Antibody Fv designs against UPF0237 protein ENN33_10635 from Ignavibacteria

Target sequence: MEKFPADDSTPASNELAEGRVIITSFGLNEPGIVAAITKSLSEAKCDIQDISQKLMEEFFTMIMIVDITNSPKDFKELQQELKEVAEKLNIKIYLQHEDVFRMMHRL

Starting Fv, numbered sequentially along each chain: VH: EVKLDETGGGLVQPGRPMKLSCVASGFDFSRVSMNWVRQSPEKGLEWVAQILNRAYKYETYYSDSVKGRFTISRDDSKSSVYLQMNNLRAEDMGIYYCTSGRNPPKYWGQGTLVTVSA VL: DVVMTQTPLSLPVSLGDQASISCRSSQSHLDSNKYTPLHWYLQKPGQSPKLLIYKNSKRVSGVPDRFSGSGSGTDFTLKISRVEAEDLGVYFCSQRHNNLTTFGGGTKLEIK

This is the structural model for those sequences.
């Protein structure tokens, strides 16, 4: 399985990291992918702040900005739950803290 | 190890200003929201102000008891957060803690004492 | 503003006793599904408050499992299954609503 770039700055920085989470999803398009992902986020009481989706032929891509501060789930728990969603849908889903995402992608 | 080190407390007359400073270490300051929380025998713990991190555009929030008189600010290059307190009143007296974390505030400094004496 | 009311104000115990501390919020609708992340702090004499439990029931690393948090809506409880001397001090609950944080008035856990 291909690993998503980790947010591997200092352990204390990652433990205290606050902000939004960027969720990147892609794979072959099938009905219900967005619904499944947003259902999981809603059940974890996450605040979905923005969604950008692009369909190119048979391919699905989506980037979401999500605030998890008030979720009963921590980042790692949400990451595991969305990993299970990704396996069921046969797509890739990656989570990164927004500031790490911006740094790694020069945003 | 996370450290938060408050300075700037002391004795001040009512109506006068005072500025508190807090230097942080042990984490990437720009990724963390910061707060000031005060403690007095009469009111216990009272959150005063919060300034969010870079990702949240440094938005600020204030308790109603200090809004308009106090200003929270930060300088990420110095890993520092500040509290400018104007028009101090007797009810502002207490120990002022610098804290890190949006919800909850997780790490707390040792506090700096602010005494307002007529 | 949300008011957090703690009871009791003072809780005398013997070492080894179970202790239960209550926190009640004045509002229960912090979001559409009524989840309220509530946090607990312990302030030992002469020290700053330290976070003990966050998001109702999650223990901070290093906090013993004799501490447990529970509750929902407006009613929250911190339980200590067997009080030890290091647990003595003042316990505070807190929450954040509409970008404002409020604390409970505190519960002093002390030896009777």
């Amino acid at each position: 399985m291909e690993k998503f770039p980790a947010d591997d700055s200092t352990p204390a920085s990652n433990e205290l990291a606050e902000g939004r989470v960027i969720i990147t999803s892609f794979g072959l398009n099938e009905p219900g992918i967005v619904a499944a992902i947003t259902k999981s986020l809603s059940e974890a009481k996450c605040d979905i702040q923005d969604i950008s989706q692009k369909l190119m032929e048979e391919f699905f891509t989506m980037i979401m900005i999500v605030d998890i501060t008030n979720s009963p789930k921590d980042f790692k728990e949400l990451q595991q739950e969305l990993k299970e969603v990704a396996e069921k849908l046969n797509i890739k889903i990656y989570l990164q803290h927004e500031d790490v995402f911006r740094m790694m992608h020069r945003l | 190890e996370v450290k938060l080190d408050e300075t700037g407390g002391g004795l001040v007359q009512p109506g006068r200003p005072m500025k508190l400073s807090c230097v942080a270490s042990g984490f990437d300051f720009s990724r963390v929201s910061m707060n000031w929380v005060r403690q007095s025998p009469e009111k216990g713990l009272e959150w005063v102000a919060q300034i969010l991190n870079r990702a949240y555009k440094y938005e600020t929030y204030y308790s109603d008891s200090v809004k308009g008189r106090f200003t929270i600010s930060r300088d990420d290059s110095k890993s520092s957060v500040y509290l400018q307190m104007n028009n101090l009143r007797a009810e502002d007296m207490g120990i002022y803690y610098c804290t890190s974390g949006r919800n909850p505030p997780k790490y707390w400094g040792q506090g700096t004492l602010v005494t307002v004496s007529a | 503003d949300v008011v957090m009311t703690q009871t009791p104000l003072s809780l005398p115990v013997s070492l080894g006793d179970q202790a239960s501390i209550s926190c009640r919020s004045s509002q229960s609708h912090l979001d559409s599904n009524k989840y309220t992340p509530l946090h607990w702090y312990l302030q030992k004499p002469g020290q700053s408050p330290k976070l003990l439990i966050y998001k109702n029931s999650k223990r901070v690393s290093g906090v013993p499992d004799r501490f447990s948090g529970s509750g929902s809506g407006t009613d929250f409880t911190l339980k200590i299954s067997r009080v030890e001397a290091e647990d003595l001090g003042v316990y505070f609950c807190s929450q954040r609503h509409n970008n404002l944080t409020t604390f409970g008035g505190g519960t002093k856990l002390e030896i009777k």

All structures and changes in binding described here were predicted by computation, not measured.

1. VH R102S with VL K58Y was predicted to weaken binding greatly relative to the starting Fv, which remained the reference. No reliable pose emerged. VH R102 in CDR-H3 had formed a salt bridge with target D67, and VL K58 in CDR-L2 another with target E77. Losing two positive charges beside acidic residues may have been the cause.

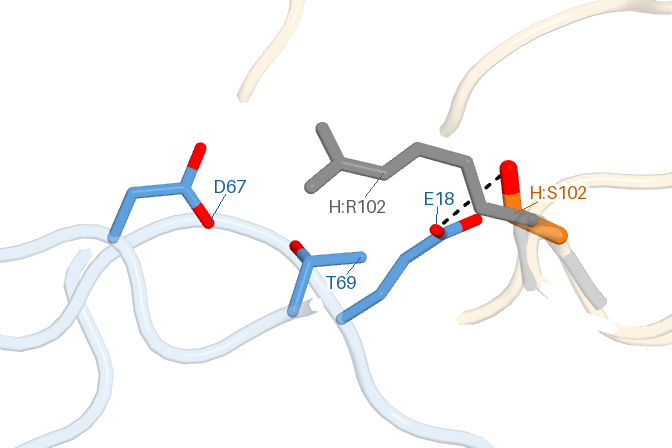
VH R102S near target E18, D67 and T69, with the old side chain in gray, the new one in orange and target residues in blue. In every panel, a dashed line is a polar contact in that particular model; the text goes by what most predictions agree on, which may be fewer bonds.

2. With VH N53S, VH A55I and VL P37L, predicted affinity rose, and this design became the reference. In CDR-H2, VH S53 gave up the asparagine's hydrogen bond to the target E18 backbone, while VH I55 packed against target E98 and D99. In CDR-L1, VL L37 extended the proline's contact with target N70 to S71 and P72. The larger aliphatic side chains plausibly buried enough surface to offset lost hydrogen bonds.

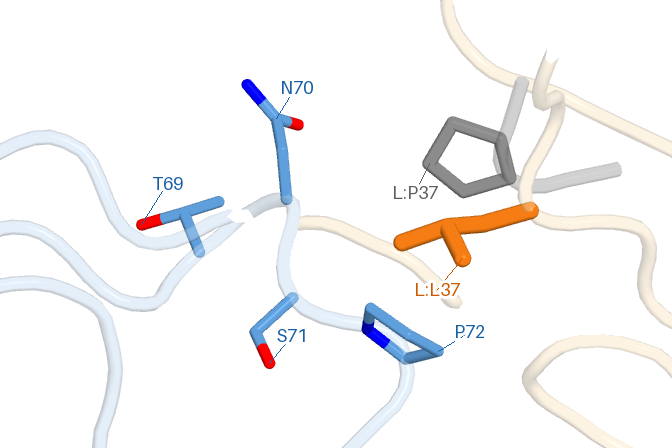
VL P37L beside target T69, N70, S71 and P72.

3. VH S100T, VH K106Q and VL H97L together scored below the reference. In CDR-H3, VH Q106 traded the lysine's salt bridge with target E15 for packing against L16. Neither VH T100 nor VL L97 held a steady contact. VH F27 also left target L16 and VH D28 lost its bond to target S13, so a looser hold on this helical stretch may have mattered.

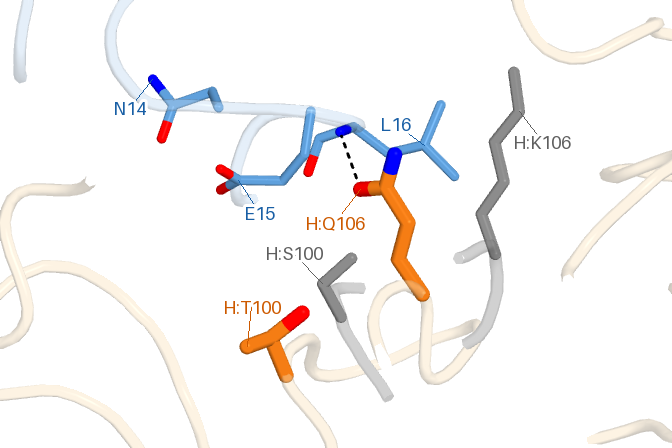
VH K106Q and VH S100T near target N14, E15 and L16.

4. Predicted binding was far weaker with VH R31M, VH S53I and VH Y56G, and the complex could not be placed confidently. Methionine could not reproduce the salt bridge from VH R31 in CDR-H1 to target D99. Glycine removed the CDR-H2 ring that had rested against target G19 and hydrogen-bonded to the R20 backbone. Either loss could have contributed.

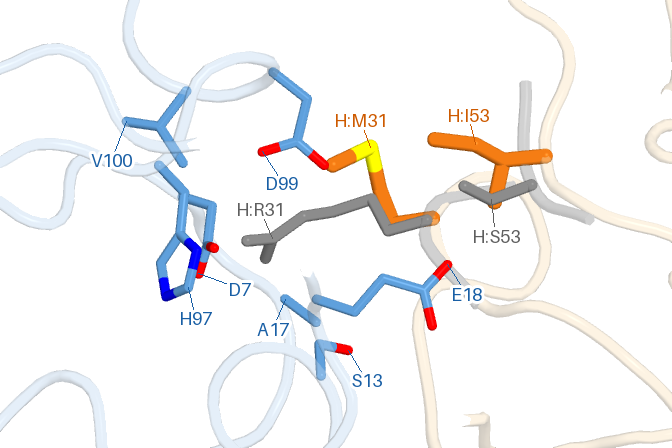
VH R31M and VH S53I laid onto the reference pose, near target A17, E18 and D99.

5. VL H97L and VL L100K, both in CDR-L3, lowered predicted affinity sharply and left the pose uncertain. Neither original residue had touched the target steadily, so direct contacts did not explain the result. A disturbance of the loop or of VH–VL pairing was possible.

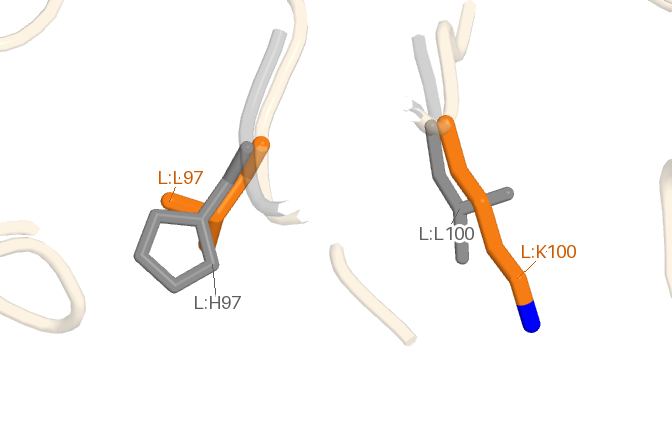
VL H97L and VL L100K, with no target residue close enough to be drawn.

6. The design carrying VH Y56R, VH R102E and VL L37P scored below the reference. VH R56 only grazed the target where the tyrosine had packed and hydrogen-bonded. VH E102 kept contact with target T69 but lost E18, perhaps through repulsion between like charges. The restored VL P37 reached only target N70, giving up S71 and P72.

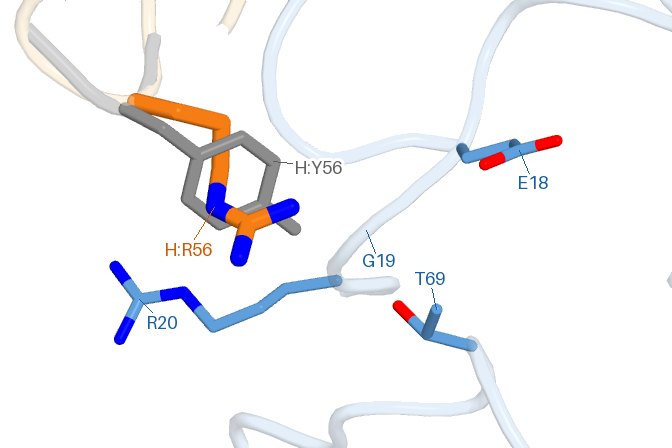
VH Y56R near target E18, G19, R20 and T69.

7. Three CDR-H3 substitutions, VH S100G, R102P and Y107T, were predicted to weaken binding severely. No dependable pose was found. VH Y107 had hydrogen-bonded to target E15 and covered L16, a reach that threonine lacks, and VH R102 had lain against target E18 and T69. Glycine and proline may also have reshaped the loop.

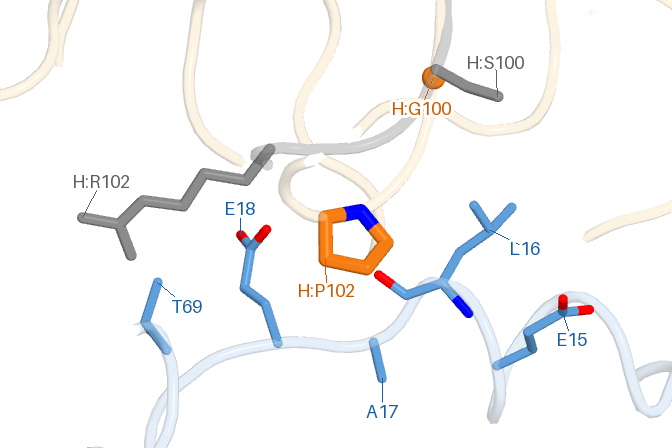
VH R102P and VH S100G laid onto the reference pose, near target L16, E18 and T69.

8. Predicted affinity fell with VH F27D, VH S33N and VH I55S. The pose shifted, and VH D27 kept none of the phenylalanine's packing against target A12, S13 and L16. VH S55 exchanged packing on target E98 and D99 for a backbone hydrogen bond to R20, while VH N33 bonded to target E18. The new polar contacts apparently did not repay the lost nonpolar ones.

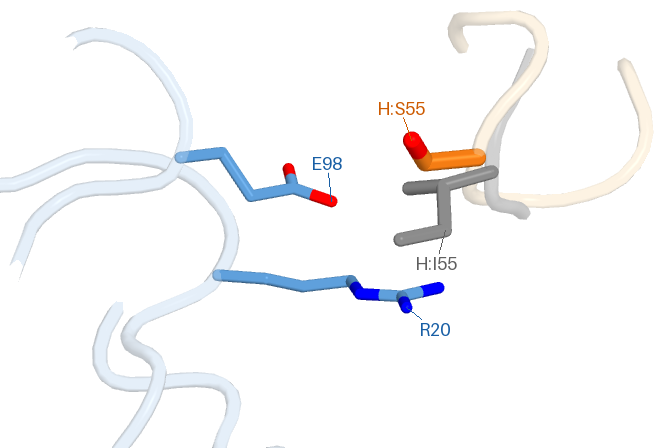
VH I55S near target R20 and E98, with the reference binder laid onto the new pose.

9. VH R102L, VL Y35F and VL Y54R gave weaker predicted binding. VH L102 retained target E18 but lost T69. VL F35 stayed against target K45 and added P72. In the framework, VL R54 formed a salt bridge with target D74, replacing the tyrosine's hydrogen bond and packing. That charge pair was evidently not enough in a design that also lost hydrogen bonds from VH R31 and VH Y56.

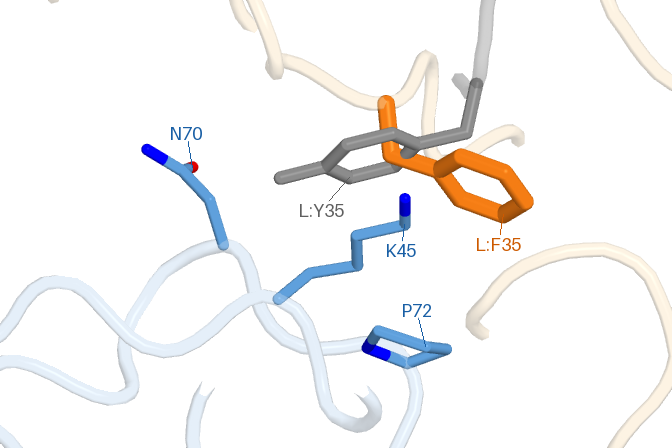
VL Y35F beside target K45, N70 and P72.

10. Pairing VH P105L with VH K106Q was predicted to weaken binding. VH Q106 again packed against target L16 instead of pairing with E15, and VH 105 had no steady contact as either residue. The pose moved, and VH F27 lost target A12 and L16. Removing the proline may have altered how CDR-H3 sat.

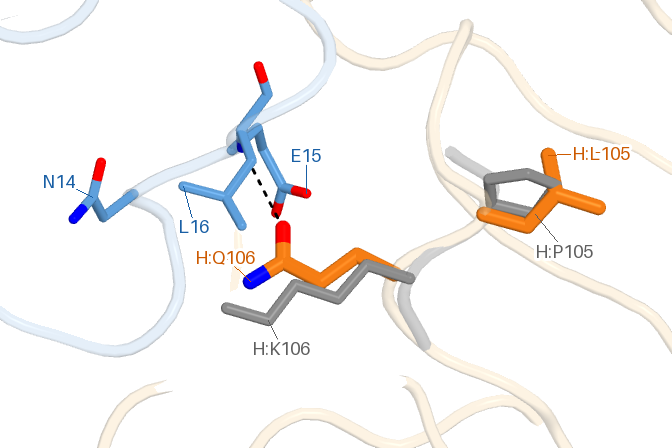
VH K106Q and VH P105L near target N14, E15 and L16, with the reference binder laid onto the new pose.

11. VH K106Q with VL R96Y was predicted to strengthen binding, and both entered the reference. VH Q106 only brushed target E15 and L16, so the lysine's salt bridge was dispensable here. In CDR-L3, VL Y96 packed against target T69, where the arginine had held no contact. VH S33 and VH S53 also engaged target E18, and VH I55 reached R20. Since VH K106Q had appeared in two lower-scoring designs, the tyrosine was the likelier contributor, though it was not tested alone.

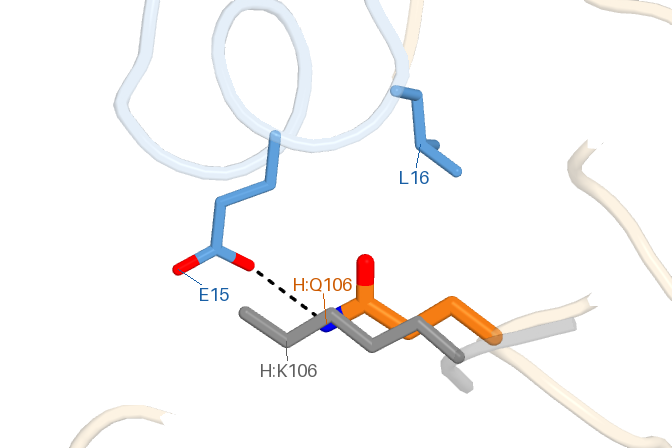
VH K106Q beside target E15 and L16.

12. With VH S33N, VH Q106M and VL L37H, the design scored far below the new reference and had no convincing pose. VH S33 had hydrogen-bonded to target E18 through both backbone and side chain, an arrangement a longer residue might disrupt. Histidine was also more polar and rigid than the VL leucine that had fitted against target N70, S71 and P72.

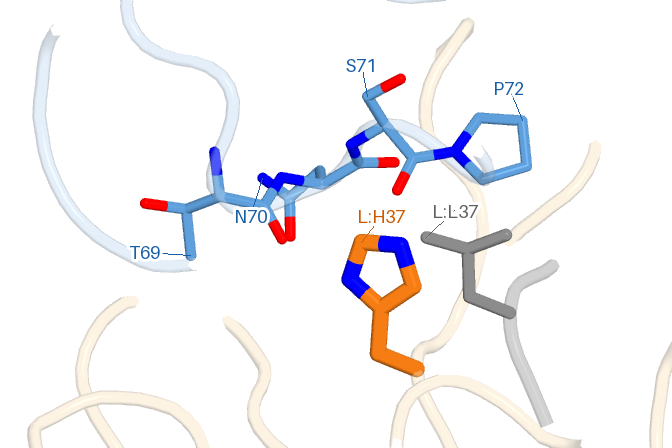
VL L37H beside target T69, N70, S71 and P72.

13. Predicted affinity dropped steeply with VH F27M, VL L37M and VL K55M. The pose was unresolved. VL K55 in CDR-L2 had bonded to the backbone of target S71 and K73 and formed a salt bridge with D74, roles that methionine's uncharged side chain could not fill. The other methionines may have fitted less snugly against target L16 and N70–P72.

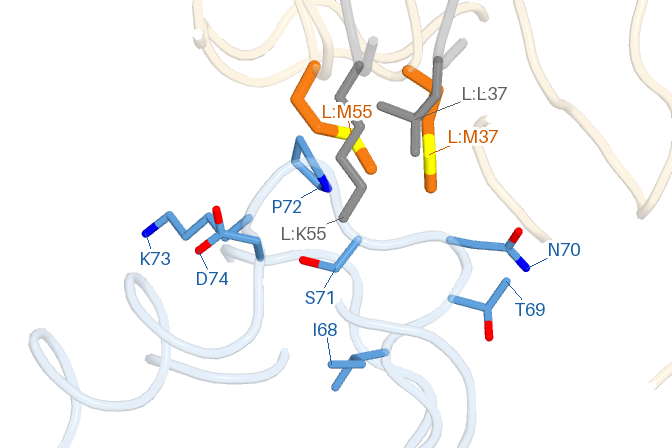
VL K55M and VL L37M along target I68 to D74.

14. VH I55N, VH S100F and VH R102H made predicted binding much weaker. The pose shifted, with VH N55 keeping target E98 but losing R20. VH F100 found no steady contact despite its bulk, while VH H102 touched target E18 and T69. VH Y56, VL L37 and VL Y54 each lost some packing, suggesting a poorer fit across both chains.

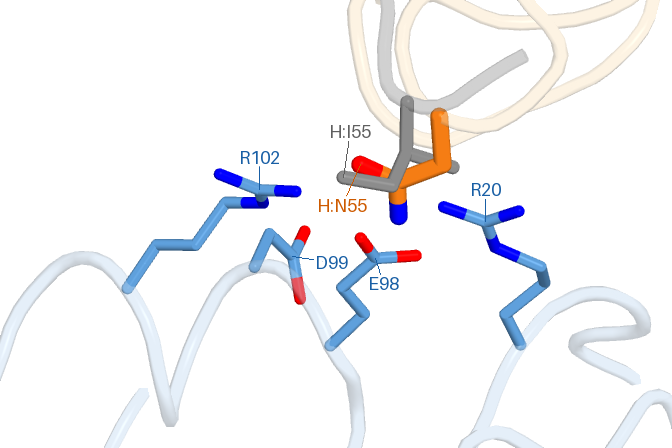
VH I55N near target R20, E98, D99 and R102.

15. VL L30V and VL N56D left predicted affinity essentially unchanged, and the reference was kept. These CDR-L1 and CDR-L2 positions had no steady target contact before or after, consistent with their tolerance. VH I55 gained packing against target E18 without evident benefit.

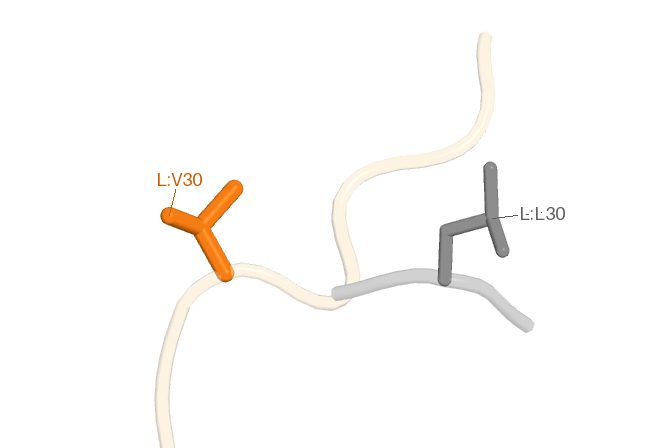
VL L30V with the reference binder laid onto the new pose and no target residue close enough to be drawn.

16. The conservative substitutions VH V32I, VH S33T and VL K55R were predicted to weaken binding greatly. VH I32 and VH T33 preserved their contacts with target L16 and E18. VL R55 bonded to the backbone of target T69 and S71 but lost the lysine's contacts with P72, K73 and D74, suggesting that shape mattered as well as charge. VH Y56 also lost contacts with target G19, D67 and T69.

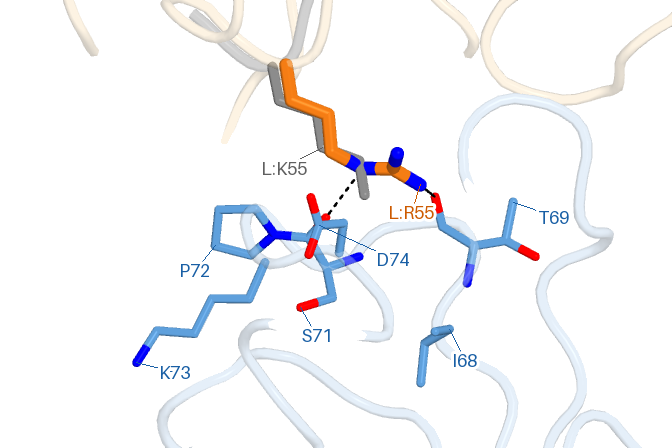
VL K55R near target T69, S71, P72, K73 and D74.

17. VH S100T, VL N56D and VL S57P raised predicted affinity, and all were retained. VH T100, with its extra methyl group, packed against target L16, which serine had only grazed. The VL substitutions held no target contact but may have adjusted CDR-L2, where VL K58 gained a salt bridge with target D74 and VL K55 lost its bond to K73. The threonine had not reached the target in design 3, so its contact seemed to depend on context.

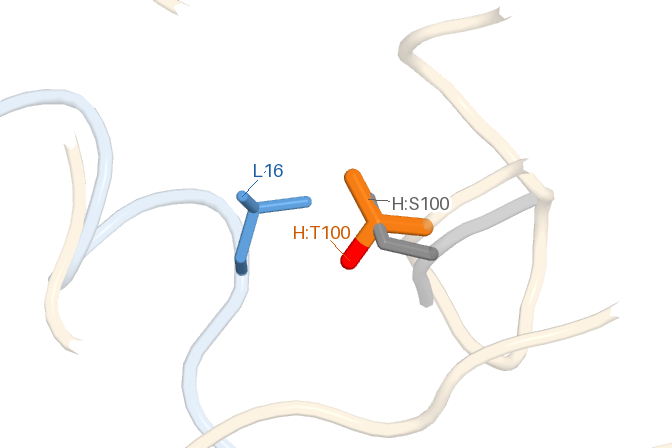
VH S100T beside target L16.

Design 17 was the best overall, with predicted binding far stronger than the starting Fv's and a moderately confident interface. It carried VH N53S, A55I, S100T and K106Q, and VL P37L, N56D, S57P and R96Y.

Final Fv: VH: EVKLDETGGGLVQPGRPMKLSCVASGFDFSRVSMNWVRQSPEKGLEWVAQILSRIYKYETYYSDSVKGRFTISRDDSKSSVYLQMNNLRAEDMGIYYCTTGRNPPQYWGQGTLVTVSA VL: DVVMTQTPLSLPVSLGDQASISCRSSQSHLDSNKYTLLHWYLQKPGQSPKLLIYKDPKRVSGVPDRFSGSGSGTDFTLKISRVEAEDLGVYFCSQYHNNLTTFGGGTKLEIK

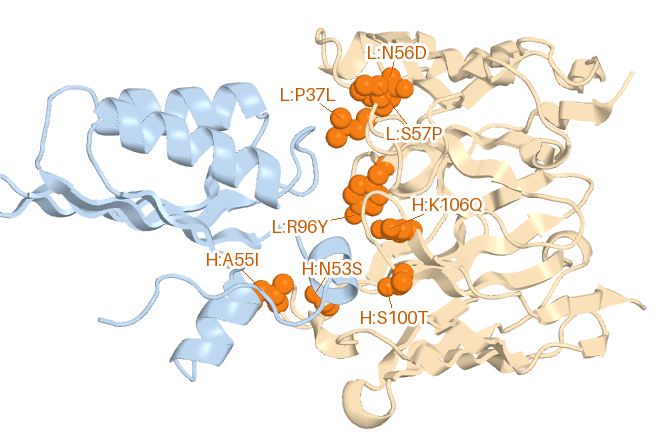
The final complex, with the target in pale blue, the binder in pale orange and side chains that differ from the start as orange spheres.

Because substitutions were always combined, the preferences at single positions are inferences. The predictions favored nonpolar cover for target L16, supplied by VH F27, V32, T100 and Y107, and small hydrogen-bonding serines at VH 33 and 53 for target E18. Nearby, they favored a branched aliphatic residue at VH 55 against target R20, E98 and D99, and tyrosine at VH 56 against target E18, R20 and D67. Leucine at VL 37 suited target N70 and P72.

Positive charge was favored at VH R31 opposite target D99 and at VL K58 opposite target D74 and E77. VL K55 bonded to the target S71 backbone, and VL Y54 to target D74. Arginine was also preferred at VH 102, although its final contact was packing against target T69: every design replacing it scored lower.

The predictions disfavored combinations that removed these basic or aromatic side chains, made VH 55 polar, enlarged VH 33 or replaced VL K55, even with arginine. Extra polar contacts did not reliably compensate for lost packing.